User: Which surface of the target, a bacterial DUF3786 domain-containing protein, does this minibinder cover?
Target sequence: MLGACDVPLTGALITFRELPSGEFYYEPFLKRAQVPLVKTFGLNYELFHAAGEKLGGKGAAMGDVSMSFWPFPKIPVTLLLWREDEEFPPDGNILFDASIKDILPVEDIAFLAGTVVYKLMAFSGV
Starting binder: SNSREVLAALFAPMREAFKPFFDEFDKIFDDDDDDDDDDDDKKLKALLEKMAEVMDKLFDAAEKILEALD

A model of the two together, with the target as the first chain:
Amino acid sequence: MLGACDVPLTGALITFRELPSGEFYYEPFLKRAQVPLVKTFGLNYELFHAAGEKLGGKGAAMGDVSMSFWPFPKIPVTLLLWREDEEFPPDGNILFDASIKDILPVEDIAFLAGTVVYKLMAFSGV
Amino acid sequence: SNSREVLAALFAPMREAFKPFFDEFDKIFDDDDDDDDDDDDKKLKALLEKMAEVMDKLFDAAEKILEALD
């Protein structure tokens, strides 16, 4: 299936909220993926990079720090972090190739994002 | 031809198998009162190790099923 996926990558990255039904499933996505990502790595970017390399992730040029992962060959997941400043705490997001809306329903996308974050946390030794 | 249906059939049981992990995970990250508790750190680490082990097994099985259908 993944090697035979008919849906080509677009090269355009979208947020979870931009997905069909993304707003209705946003709270579980935040709770299970975005919030743990930021709480675990938002103040420790060296840990983020080290764990990401163990998972086979590759650096991306987005946010203050970012890494991309491939839980399935045709389904990339990109994690982003932004540093805190005087006005804002650290923040983060998770991006997907726009093709994902034609591959998985929103519940599975949230689940997939969570699994990447949980594996990172496991490799970080939290 | 049935790629999306096969994916849905694979992911639904994985989400169900992870539901107890999500419930326990939510408790750890929703509790603001005692982030310094050594017991919570040990619980989180054990939970993450078990989740990673289960995830590896489930995704490996899913990948093999999908390749067999190719």

Reply: Its two helices lie across a largely helical face, where the target's F72, F111, L112, Y118 and M121 form a hydrophobic strip bordered by charged residues. All structures and binding effects here are a model's predictions, not measurements.

User: Identify the impact of two binder edits: F to H at position 11 and M to L at position 55.

Reply: Predicted binding strength decreases, so neither is kept. The binder's F11 sits among the target's F72, L104, D108, F111 and L112, and its M55 rests on the target's T115, Y118 and K119. The edited binder cannot be placed reliably. Polar histidine may suit that greasy pocket poorly, but either edit could be responsible.

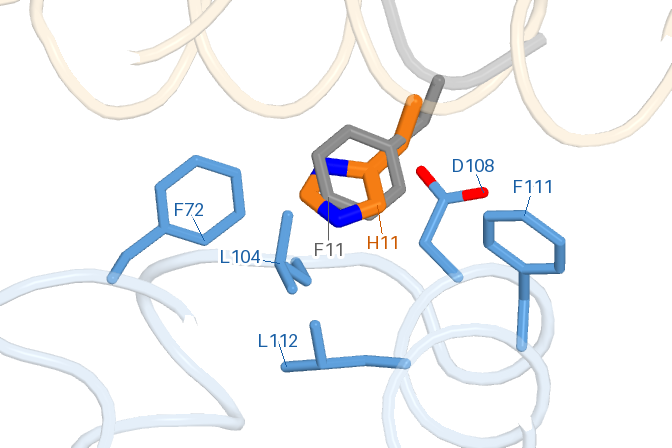
F to H at position 11, with the old side chain gray, the new one orange and the target's F72, L104, D108, F111 and L112 blue. The close-ups each come from a single predicted structure, whose polar contacts are dashed; the text follows the consensus of the predictions, so the two can differ.

User: Quick sanity check on R to A at position 4 with D to N at position 32: gain, loss, or wash?

Reply: A predicted wash, so the starting design stays. Position 4 trades a hydrogen bond to the backbone of the target's K101 for packing on I103, suggesting that bond is dispensable. The binder's loop position 32 has no stable contact either way.

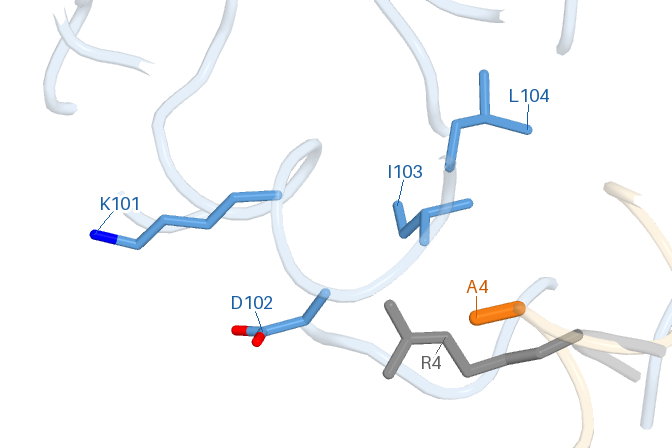
R to A at position 4, beside the target's K101, D102, I103 and L104.

User: What happens to binding if we go with F to N at position 25?

Reply: It is predicted to weaken, and the edit is dropped. This first-helix phenylalanine lies against the target's P36, Y118 and M121. With asparagine the binding arrangement becomes uncertain, probably because a small polar group cannot cover that nonpolar patch.

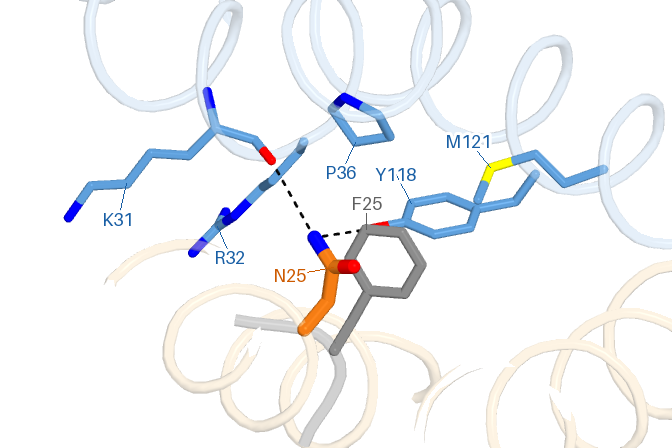
F to N at position 25, near the target's P36, Y118 and M121.

User: Identify the impact of M to I at position 55.

Reply: Predicted binding strength increases, making this the best design so far. Both side chains reach from the second helix to the target's T115, Y118 and K119, so the contacts alone don't explain it. The stiffer, branched isoleucine may simply fit more snugly.

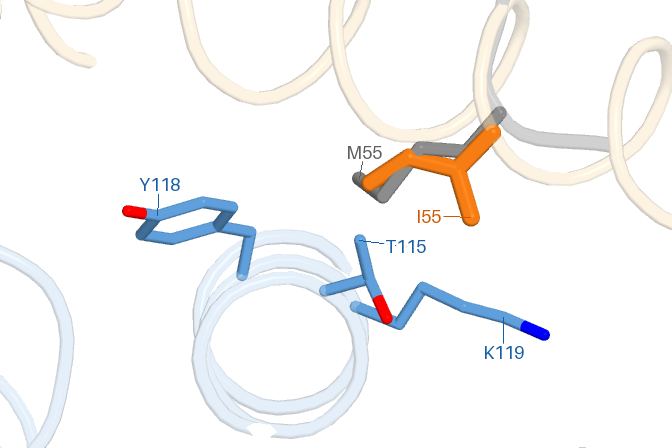
M to I at position 55, with the target's T115, Y118 and K119.

User: K to A at position 45 plus L to F at position 48: gain, loss, or wash?

Reply: A predicted loss, so both are discarded. Position 45 gives up a glancing touch on the target's V126. Position 48 keeps the target's Y118 and M121 but swaps A122 for P36, which the binder's F29 loses. Contacts also shift far along the first helix. The larger ring may nudge the binder, though it isn't tested alone.

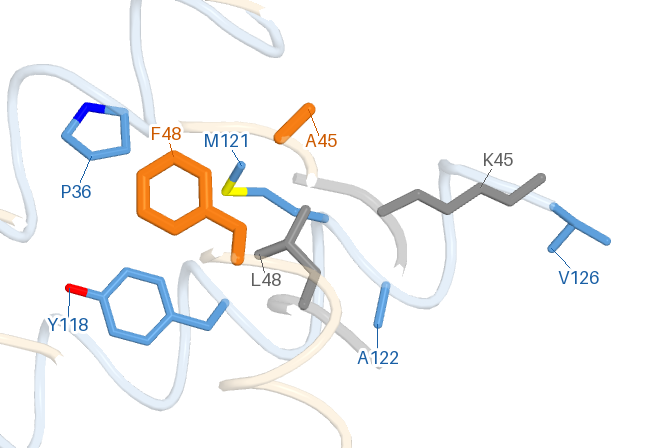
L to F at position 48 and K to A at position 45, with the target's P36, Y118, M121, A122 and V126.

User: What if we go with S to V at position 1 and F to I at position 22?

Reply: Predicted binding is roughly unchanged, and neither is kept. Position 1 makes no lasting contact in either form. Position 22 retains the target's R32 but lets go of F111 and Y118, and the binder's L7 leaves the target's L104. The ring at 22 seems expendable.

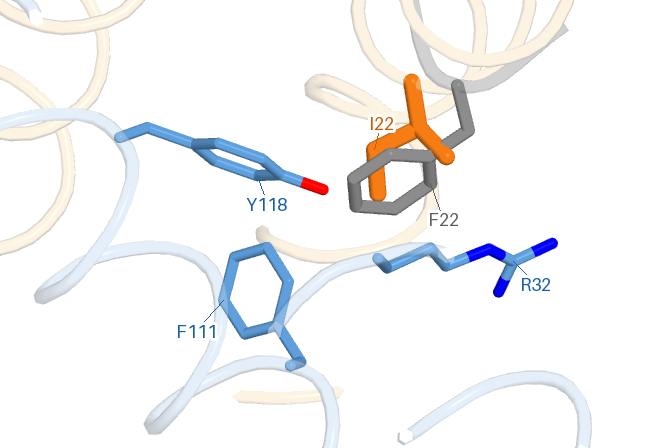
F to I at position 22, near the target's R32, F111 and Y118.

User: Identify the impact of E to A at position 63.

Reply: Predicted binding strength is about the same, so the glutamate stays. It leans from the second helix onto the target's F72, a contact that alanine loses and that apparently contributes little.

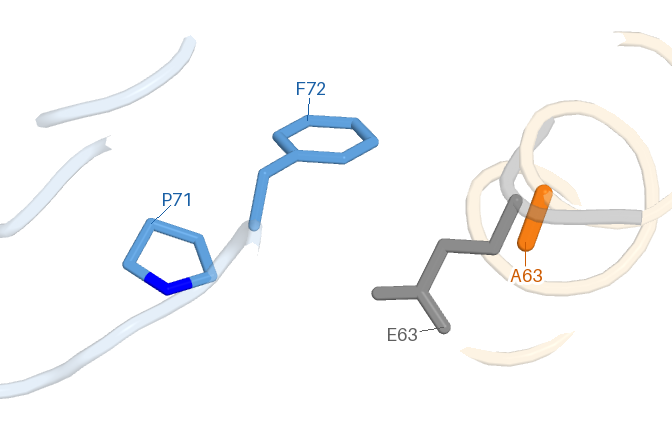
E to A at position 63, beside the target's P71 and F72.

User: Quick check on A to R at position 8 with F to E at position 22?

Reply: A predicted gain, and both join the best design so far. Position 8 still touches the target's P105, and the long arginine adds hydrogen bonds to the backbone of D102 and I103. At 22, glutamate gives up the target's F111, keeps R32 and Y118, and forms a salt bridge with R32. Both plausibly suit the strip's polar border, but their shares can't be separated.

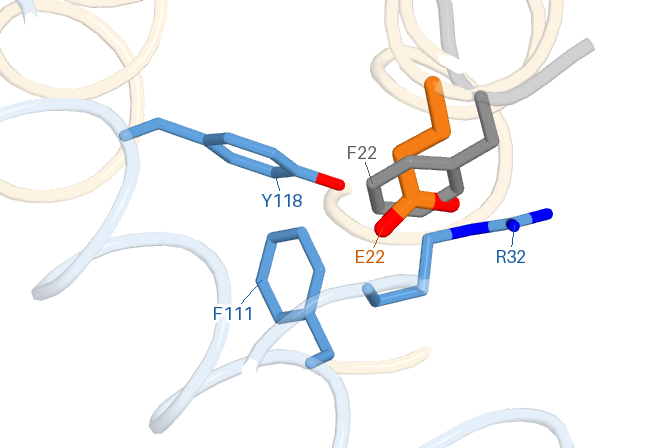
F to E at position 22, with the target's R32, F111 and Y118.

User: What happens with D to E at position 23 and F to V at position 25?

Reply: Binding is expected to weaken, so neither is kept. Position 23 loses only a faint contact with the target's R32. Valine at 25 holds the target's Y118 but no longer reaches P36 or M121, which looks the likelier cause.

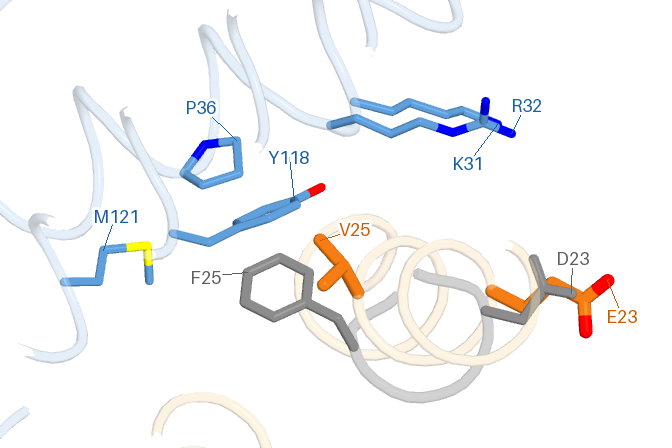
F to V at position 25 and D to E at position 23, near the target's R32, P36, Y118 and M121.

User: Identify the impact of R to K at position 4 with L to F at position 48.

Reply: Predicted binding strength decreases sharply, and both are dropped. Position 4, now hydrogen bonded to the backbone of the target's D102, keeps that bond as lysine but loses V7. Position 48 retains the target's Y118, M121 and A122, while the binder's E22 loses Y118 and its F25 loses M121. Crowding by the ring could fit both rounds that include it, though these modest changes don't fully explain so large a drop.

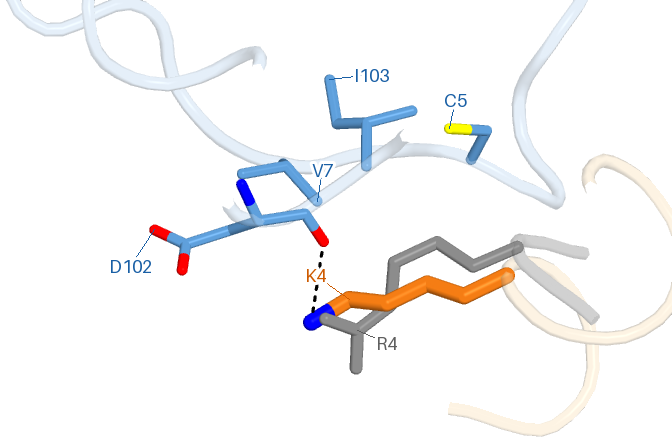
R to K at position 4, with the target's C5, V7, D102 and I103.

User: E to N at position 49: gain, loss, or wash?

Reply: A predicted wash, and it isn't kept. Either side chain only grazes the target's A122, so the charge probably matters little.

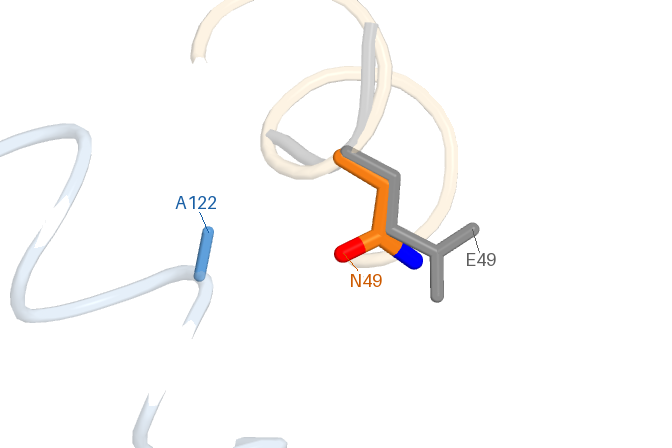
E to N at position 49, beside the target's A122.

User: What happens if we go with F to K at position 11?

Reply: Predicted binding gets much weaker, so phenylalanine stays. Lysine still touches the target's F72 and D108 but loses L104, F111 and L112. The binder's R8 also loses its hold on the target's D102, I103 and P105. A charge in this hydrophobic pocket seems to unseat the neighboring helix turn too.

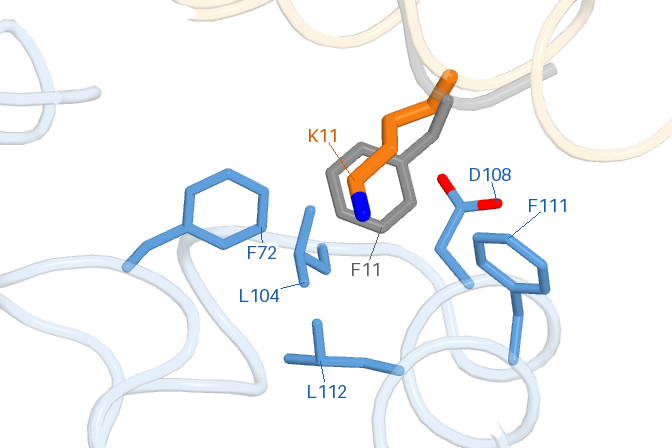
F to K at position 11, among the target's F72, L104, D108, F111 and L112.

User: Identify the impact of F to V at position 25 alone.

Reply: Predicted binding strength decreases, and the edit is dropped. Valine again keeps only the target's Y118, losing P36 and M121, so the earlier loss needs no help from position 23. Together with the asparagine result, this suggests the site needs a large hydrophobic group.

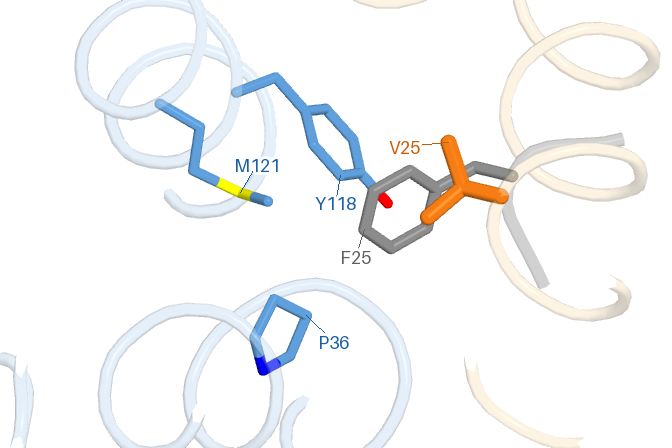
F to V at position 25, with the target's P36, Y118 and M121.

User: Quick check on S to K at position 3 with F to M at position 18?

Reply: A predicted gain, so both enter the best design so far. Position 3 trades packing and a backbone hydrogen bond at the target's A4 for light brushes with L2, G3 and A4. Position 18 keeps the target's F111 but loses Y118. Meanwhile, the binder's R15 gains a salt bridge to the target's E107 while packing less on D108, and its E63 settles on the target's F72. The edited residues' own contacts don't explain the gain, which may be indirect.

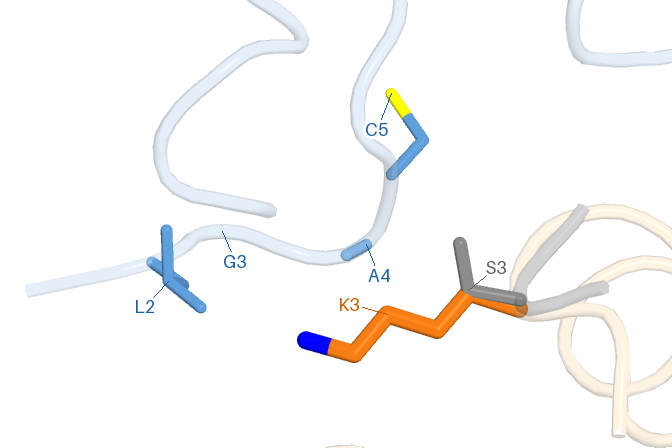
S to K at position 3, near the target's L2, G3, A4 and C5.

User: What happens with E to N at position 49 on this design?

Reply: Nothing much is predicted to change, so glutamate stays. Both residues again just skim the target's A122 at the interface's edge.

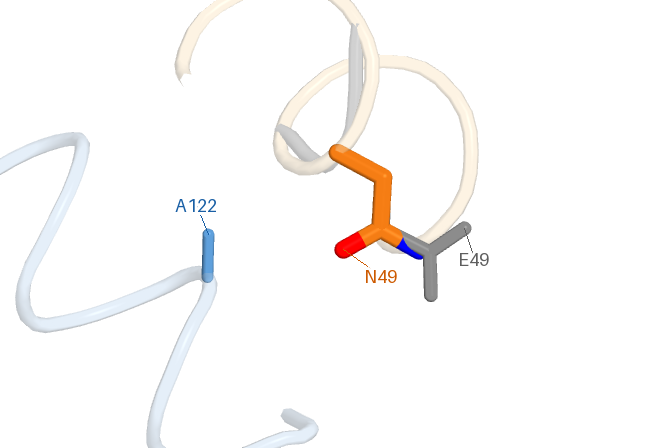
E to N at position 49, next to the target's A122.

User: Identify the impact of M to L at position 14 with I to L at position 55.

Reply: Predicted binding strength decreases, and neither is kept. Position 14 still meets the target's F111, while 55 keeps T115 and K119 but loses Y118. A new salt bridge from the binder's D23 to the target's R32 doesn't compensate. Leucine's different branching may fit 55 poorly, though it is never tested alone.

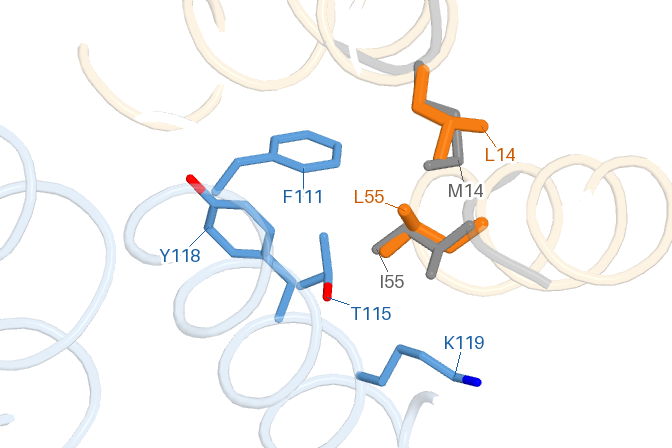
I to L at position 55 and M to L at position 14, with the target's F111, T115, Y118 and K119.

User: L to R at position 48 plus E to K at position 63: gain, loss, or wash?

Reply: A predicted loss, so both are discarded. Arginine keeps the target's M121 and hydrogen bonds to the backbone of V126, but abandons Y118 and A122. Lysine keeps the target's F72 and adds a hydrogen bond to the backbone of P71. The binder's F29 and L66 also lose packing. The new bonds apparently don't repay the lost hydrophobic contact.

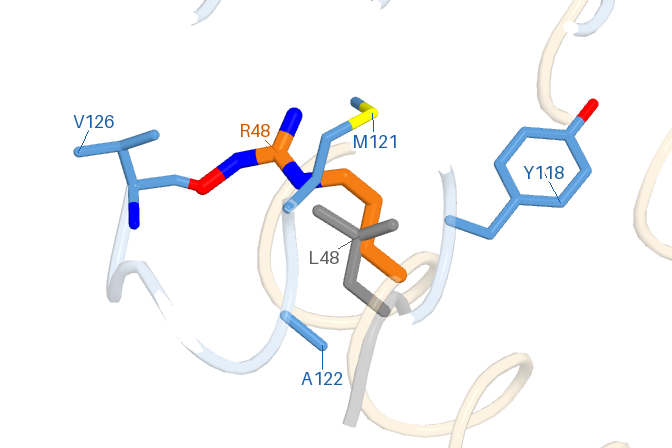
L to R at position 48, near the target's Y118, M121, A122 and V126.

User: What happens with R to L at position 4 and E to A at position 63?

Reply: Predicted binding is roughly unchanged, and neither is kept. Position 4 exchanges the target's V7 and the D102 backbone bond for packing on I103, while 63 loses the target's F72. As with the earlier alanines, both positions look tolerant.

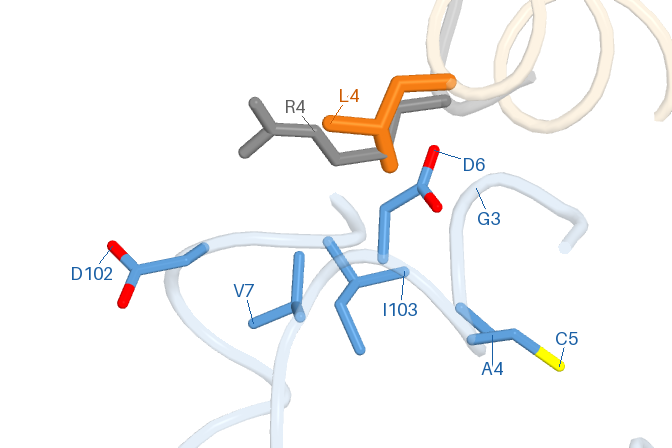
R to L at position 4, with the target's V7, D102 and I103.

User: Which design comes out best overall?

Reply: The one carrying S to K at position 3, A to R at position 8, F to M at position 18, F to E at position 22 and M to I at position 55. It is predicted to bind far better than the start, with a confidently modelled interface.
Final binder: SNKREVLRALFAPMREAMKPFEDEFDKIFDDDDDDDDDDDDKKLKALLEKMAEVIDKLFDAAEKILEALD

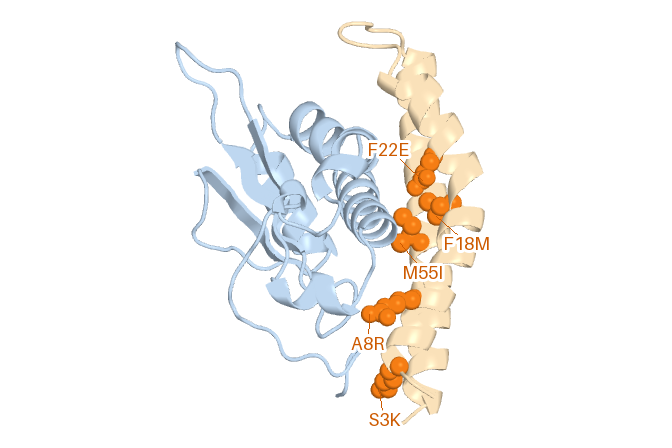
The whole final complex, with the target pale blue, the binder pale orange and side chains that differ from the start as orange spheres.

User: So what does this target want from a binder?

Reply: The predictions favor well-fitted hydrophobic side chains along the strip. The clearest cases are phenylalanine at 11, in the target's F72, L104, F111 and L112 pocket, phenylalanine at 25, spanning its P36, Y118 and M121, and isoleucine at 55, against its T115, Y118 and K119. Leucine at 48 also appears preferred, though its replacements all come paired with other edits.

Around the border, they favor arginine at 8 reaching the target's backbone with glutamate at 22 near its R32, and lysine at 3 with methionine at 18, each supported only as a pair. Binder positions 1, 32, 49 and 63 look forgiving, and 4 accepts alanine or leucine.

They argue against polar or charged residues at 11, small ones at 25 and, less certainly, leucine at 55 and phenylalanine or arginine at 48.